Scientist: The target is a DUF3325 domain-containing protein from Acetobacteraceae: MSAFFLSALLLSVSAYIHTLSQDPAMRPANPIADQFWRGLSYLCLAGWVLIILRGFYDRHWADGLAALLGSFAVNWWFGHRGPKRTWPGISMLFGVVGLGLATYSFLYE

The starting binder is: DNWFEDFFQAPPGLEGLSLKERKAWRKELRKGAIARVKAKIKNGIKSVLEFLEFLADIYFIINSLIGDKPDDELEEAEEKAAQ

Co-folded model of the target and the binder:
Amino acid sequence: MSAFFLSALLLSVSAYIHTLSQDPAMRPANPIADQFWRGLSYLCLAGWVLIILRGFYDRHWADGLAALLGSFAVNWWFGHRGPKRTWPGISMLFGVVGLGLATYSFLYE
Amino acid sequence: DNWFEDFFQAPPGLEGLSLKERKAWRKELRKGAIARVKAKIKNGIKSVLEFLEFLADIYFIINSLIGDKPDDELEEAEEKAAQ
Repeated sequence: MSAFFLSALLLSVSAYIHTLSQDPAMRPANPIADQFWRGLSYLCLAGWVLIILRGFYDRHWADGLAALLGSFAVNWWFGHRGPKRTWPGISMLFGVVGLGLATYSFLYE
Repeated sequence: DNWFEDFFQAPPGLEGLSLKERKAWRKELRKGAIARVKAKIKNGIKSVLEFLEFLADIYFIINSLIGDKPDDELEEAEEKAAQ
């Protein structure tokens, strides 16, 4: 699995999980964590958009389509599993790893 | 007591939701997201932060609808089995 595709999936999940924080019950108890998670997740959403656009314009369009569909598929899988109290941490982890992989993909792929 | 765990975890309260409760929860959040999207379309977007909020709400709406399809199928099967 290329860094391009994996970063798209991780950024997608990170951003989607953060959108659930509209409900205060999905927010971390630590207020510093809430601020960090919000900033990280906006970076993840922006990064995801850039990765998808790169897939369509700088790579084969099928790569962009696969990343887009894969992103929604993995978000569907997480949505099916239901909300869990560990999701803020998972979103943060996936976001950090996803941003790192996206940076690698832009530099070396 | 544990600052580290409080950093990465939500308070208890959402675990153990049934299929119907998860759908209702997503539906309520989706209603709020749709209202915010409509407001930004009507009033315009005036900053980068507002644009990111707009994208995030659209992203949530799309993903929540995709998640509802499998849950809808399970409910239909349960209803048919009960008839």

All structures and binding effects here are computed, not measured.

True or false: F8G, R22K and W25F would boost the binder's affinity.

Colleague: False; predicted affinity goes down. Originally, F8 lies against target G89 and M92, R22 hydrogen-bonds to target H80's backbone, and W25 touches target L20, M26 and P83 while bonding to D23. The mutant cannot be placed reliably, so no single change takes the blame.

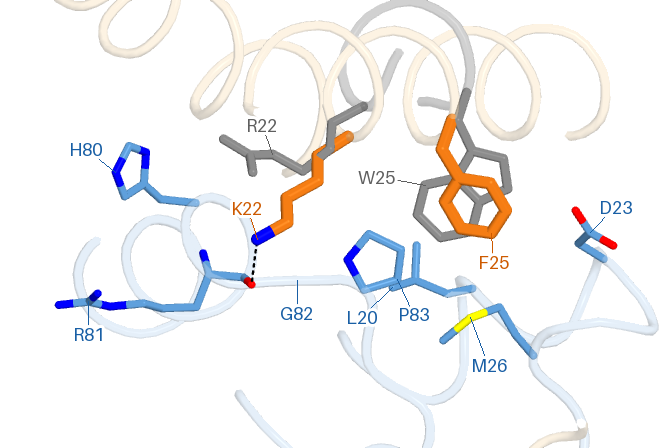
R22K and W25F near target L20, D23, M26, H80 and P83, with old side chains gray, new ones orange and target residues blue. Here and below, any dashes link polar atoms that lie close in one sampled model; the description keeps to bonds found in a majority of the models.

Scientist: How do R22L, L49I and N63D affect recognition of the target?

Colleague: Predicted recognition looks essentially the same. Binder position 22 loses its bond to target H80, and 49 lets go of target Y42, suggesting neither contact is essential. D63, shaped like asparagine, keeps the hydrogen bond to target N75.

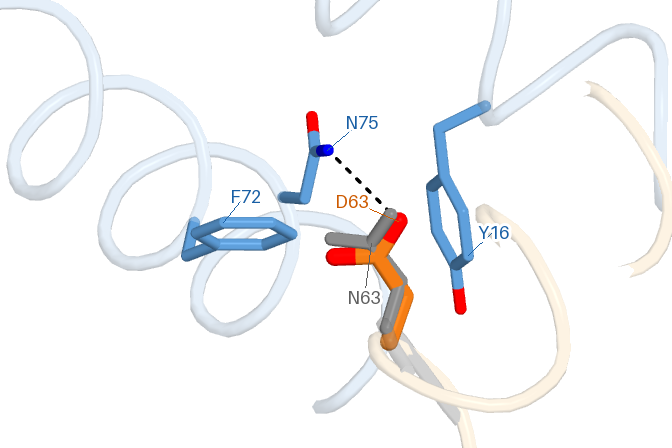
N63D beside target Y16, F72 and N75.

Scientist: What is the expected effect of F8M and A33G on binding?

Colleague: Essentially none is expected. M8 loses target M92 but keeps the backbone bond to G89, which needs no aromatic ring. Binder position 33 only grazes target Q22 either way.

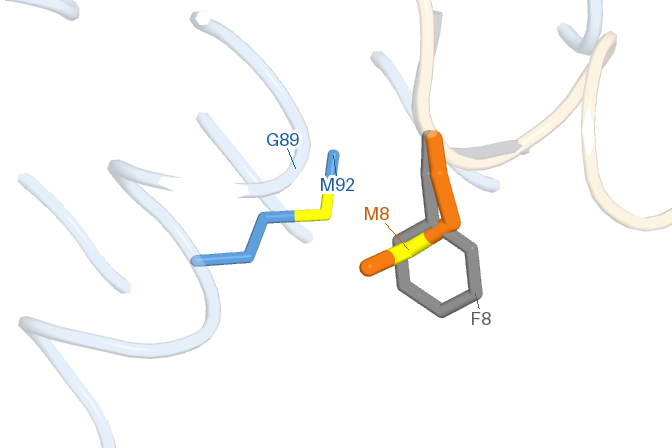
F8M beside target G89 and M92.

Scientist: True or false: Q9E and P11Y would raise affinity.

Colleague: False; modelled affinity stays level. E9 turns a hydrogen bond with target R85 into a salt bridge, and Y11 gains a backbone bond to target A25. These contacts bring no evident benefit.

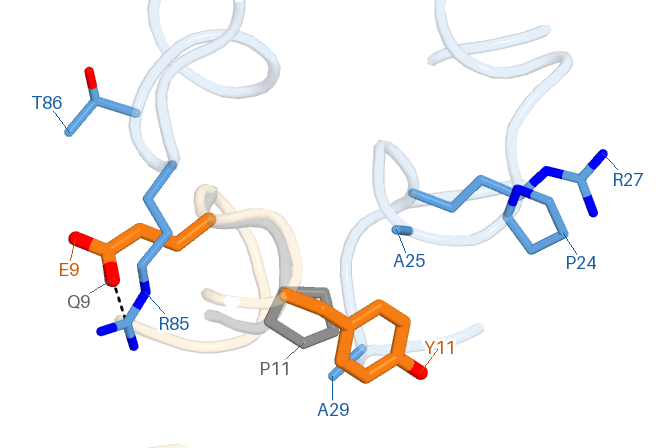
Q9E and P11Y near target A25, A29 and R85.

Scientist: What do N63L, I66V and L74N do to recognition?

Colleague: Recognition is predicted to suffer. Beforehand, N63 bonds to target N75, I66 rests on target F72 and W76, and L74 scarcely reaches target H80. Leucine cannot make that side-chain bond, a possible cause, but the mutant's placement is too uncertain to tell.

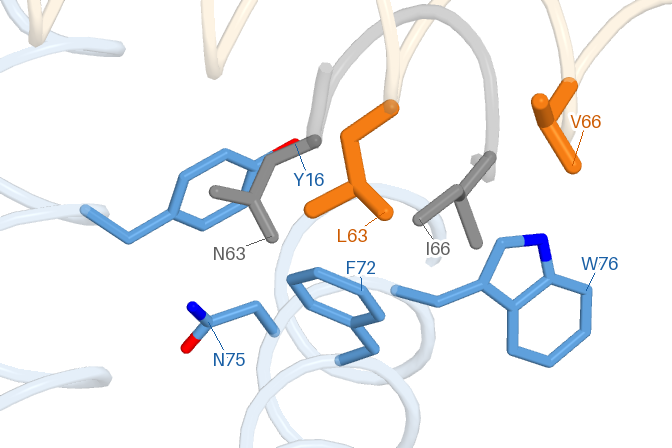
N63L and I66V near target Y16, F72, N75 and W76.

Scientist: Briefly, what should E53F and N63T do to binding?

Colleague: They are expected to diminish it. F53 trades a salt bridge with target R38 for contact with Y42. The shorter T63 still touches target N75 but no longer bonds to it. Either polar loss could matter.

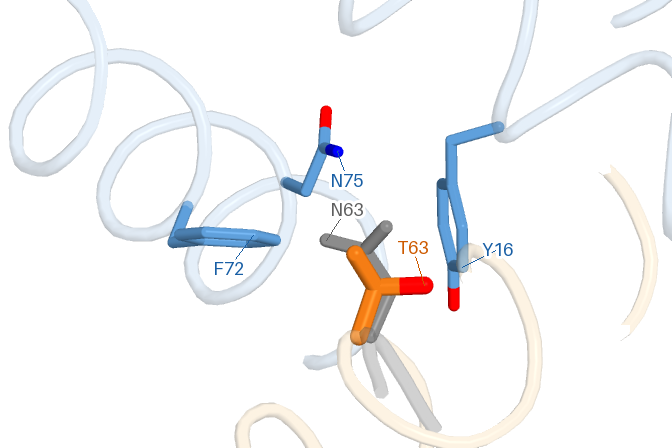
N63T beside target Y16, F72 and N75.

Scientist: True or false: L17K, Y59W and S64F would boost affinity.

Colleague: False; computed affinity falls, and no reliable bound arrangement emerges. Originally, L17 touches target P83, S64 grazes target Y16, and Y59 nestles among target S12, A15, Y16, L45 and W48. Tryptophan may overfill that pocket, though its effect is not isolated.

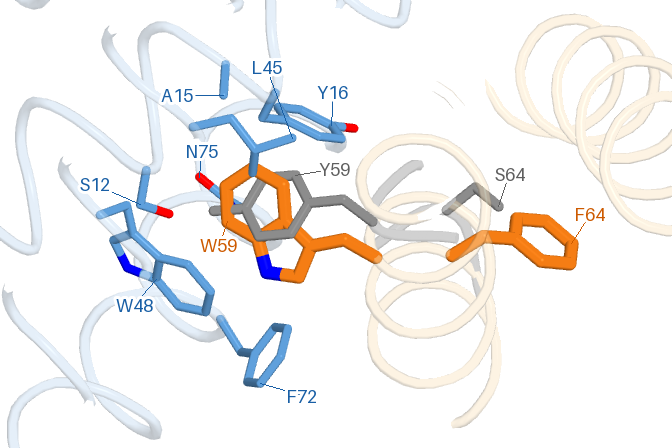
Y59W and S64F near target S12, A15, Y16, L45 and W48.

Scientist: Help me understand how Q9F, G13Y and L19F affect recognition.

Colleague: Predicted recognition improves, and this mutant replaces the starting binder as the running best. F9 gives up a hydrogen bond to lie against target R85 and T86. Y13 and F19, at positions previously without steady contacts, reach target A25 and H80 respectively. Binder E5 also gains a salt bridge to target R85. The added aromatic surface plausibly helps, but the credit cannot be divided.

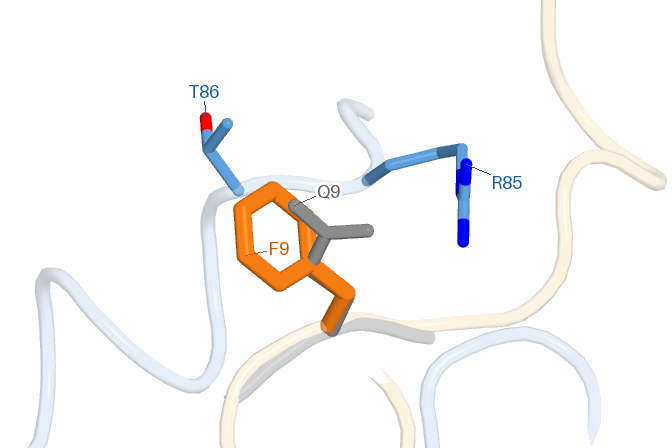
Q9F beside target R85 and T86.

Scientist: What effect on binding is expected from Y59F and P70L?

Colleague: They are expected to enhance it greatly, and both join the running best. F59 loses the hydrogen bonds to target S12 and N75 but keeps its ring among S12, A15, Y16, L45 and W48. This largely nonpolar pocket may prefer not to bury a hydroxyl. L70 touches target W76 as proline does and may suit the binder's third helix better. Either change could be responsible.

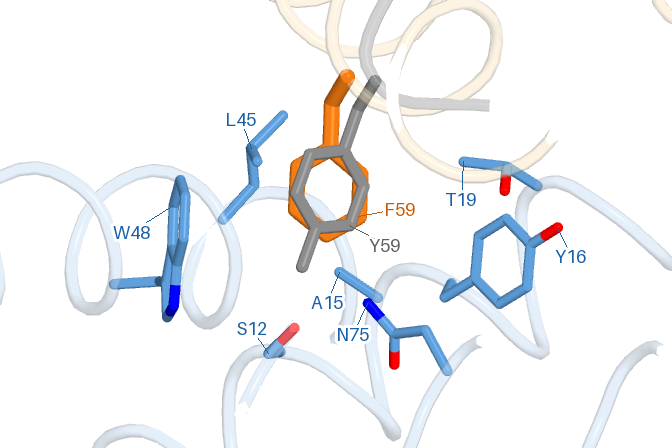
Y59F among target S12, A15, Y16, L45, W48 and N75.

Scientist: True or false: F19Y and A56Q would increase affinity.

Colleague: False; predicted affinity holds level. Y19 keeps a ring against target H80. Where alanine hardly reaches the target, Q56 bonds to target S41 and touches Y42 and L45, perhaps offset by contacts lost at binder W25 and R26.

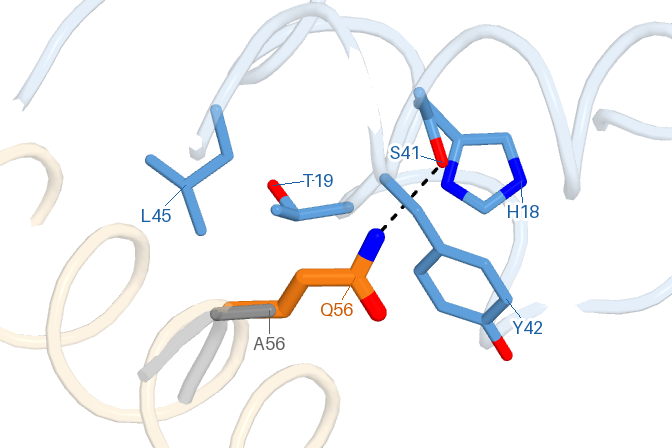
A56Q near target S41, Y42 and L45.

Scientist: How does recognition respond to P11G and W25I?

Colleague: It suffers badly in the prediction. I25 keeps target M26 and P83 but loses L20 and W87, suggesting that spanning them takes a broad ring. G11 largely lets go of target A25 and may loosen the binder's loop.

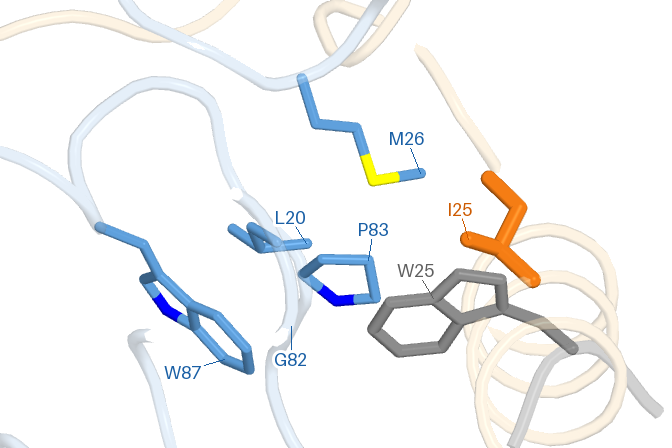
W25I among target L20, M26, P83 and W87.

Scientist: In short, what should L52Y, A56R and F60M do to binding?

Colleague: They are expected to diminish it sharply. F60 covers target Y16, T19 and L20, whereas M60 retains only T19. Y52 adds target A46 and R56 reaches target T19, but the lost hydrophobic cover or the new charge may outweigh those gains.

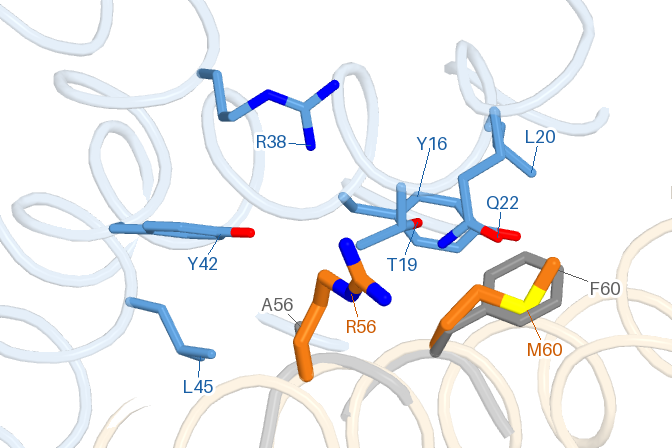
F60M and A56R near target Y16, T19, L20 and Y42.

Scientist: True or false: R26K and F59L would boost affinity.

Colleague: False; modelled affinity drops steeply. L59 touches target W48 and F72 but abandons S12, A15, Y16 and L45, probably underfilling the pocket. K26 loses target L20 and the bond to G79's backbone, and binder N63 no longer bonds to target N75.

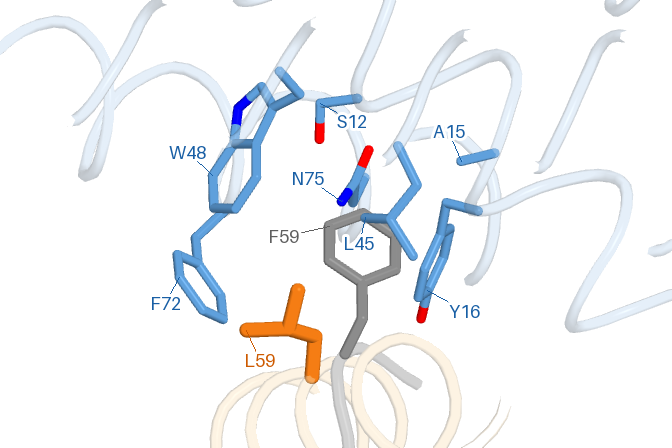
F59L among target S12, A15, Y16, L45, W48 and F72.

Scientist: What happens to recognition with E5S, D6W and E15D?

Colleague: Predicted recognition suffers greatly. S5 loses the salt bridge to target R85, and the shorter D15 loses the bond to that residue's backbone. W6 keeps a backbone bond to target N30 but not A29. A weaker hold on these target loops is a plausible cause.

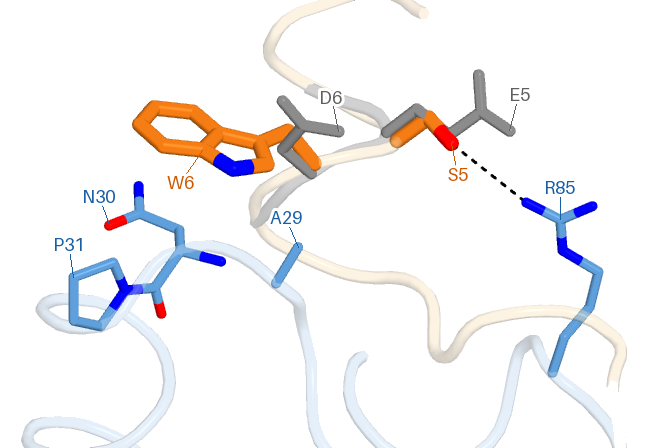
D6W and E5S near target A29, N30 and R85.

Scientist: What is the expected effect of F7Y and F19Q?

Colleague: Binding is expected to stay about the same. Y7 keeps target A33 and M92, exchanging F36 for N30. Q19 replaces ring contact with a hydrogen bond to target H80's backbone, so the trades may balance.

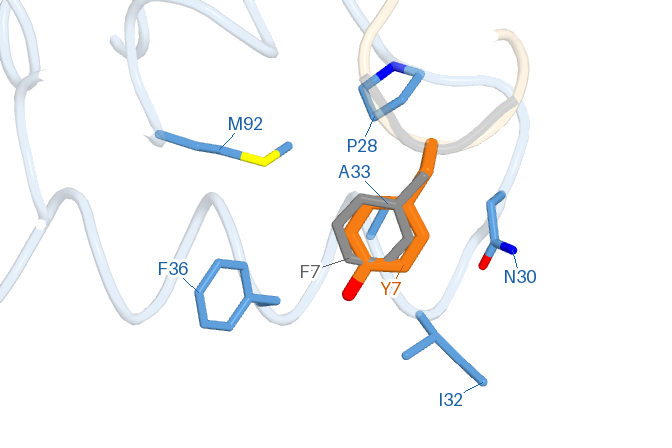
F7Y near target N30, A33, F36 and M92.

Scientist: True or false: E15D, L29Q and A56Y would raise affinity.

Colleague: False; computed affinity is far lower. Y56 gains hydrogen bonds to target H18 and T19's backbone. However, D15 loses target K84 and R85, while the polar Q29 loses target L20 and only brushes Q22. Both mutants carrying E15D fare badly, hinting that glutamate's reach matters.

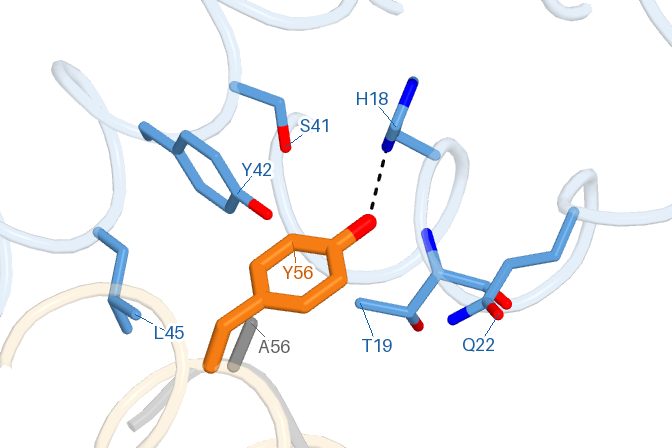
A56Y near target H18, T19, Y42 and L45.

Scientist: How do P11Q, A56F and S64L affect recognition?

Colleague: Recognition is predicted to suffer severely. Yet all three add contacts: Q11 bonds to the target backbone at A25 and R27, F56 meets target A15, T19, S41, Y42 and L45, and L64 rests on target Y16. Binder W25, R26 and L29 lose some packing, but the contacts do not clearly explain so large a drop.

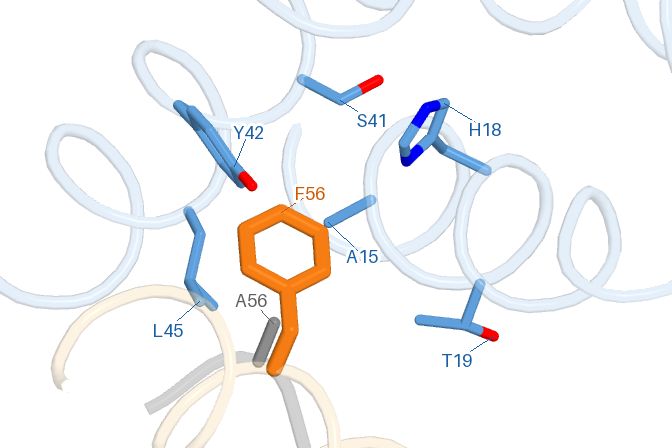
A56F near target A15, T19, S41, Y42 and L45.

Scientist: Which design is best overall?

Colleague: The one carrying Q9F, G13Y, L19F, Y59F and P70L, with a confidently modelled interface and far better predicted binding than the start: DNWFEDFFFAPPYLEGLSFKERKAWRKELRKGAIARVKAKIKNGIKSVLEFLEFLADIFFIINSLIGDKLDDELEEAEEKAAQ

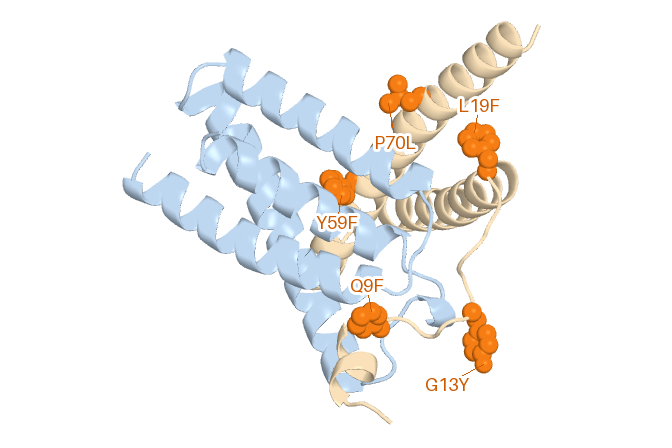
The final complex, with the target pale blue, the binder pale orange and the changed side chains as orange spheres.

Scientist: What does this target want from a binder?

Colleague: The predictions favor well-fitted hydrophobic side chains with a few polar anchors. In the binder's third helix, that means F59 in the pocket around target Y16, L45 and W48, paired with L70 on target W76. It also means F60 over target Y16, T19 and L20, and asparagine or aspartate at 63 bonding to target N75.

In the second helix, they favor W25 spanning target L20, M26, P83 and W87, with R26 reaching target G79's backbone. Nearer the binder's N-terminus, they favor glutamates at 5 and 15 holding target R85, and backbone bonds to target A29, N30 and G89. Aromatics at binder 9, 13 and 19 help as a group, though 19 also tolerates glutamine.

The cautions come from combined changes, so each is tentative. In the binder, the predictions disfavor shrinking W25 or E15, leucine or tryptophan at 59, methionine at 60, leucine or threonine at 63, and arginine or an aromatic ring at 56, even where that adds contacts.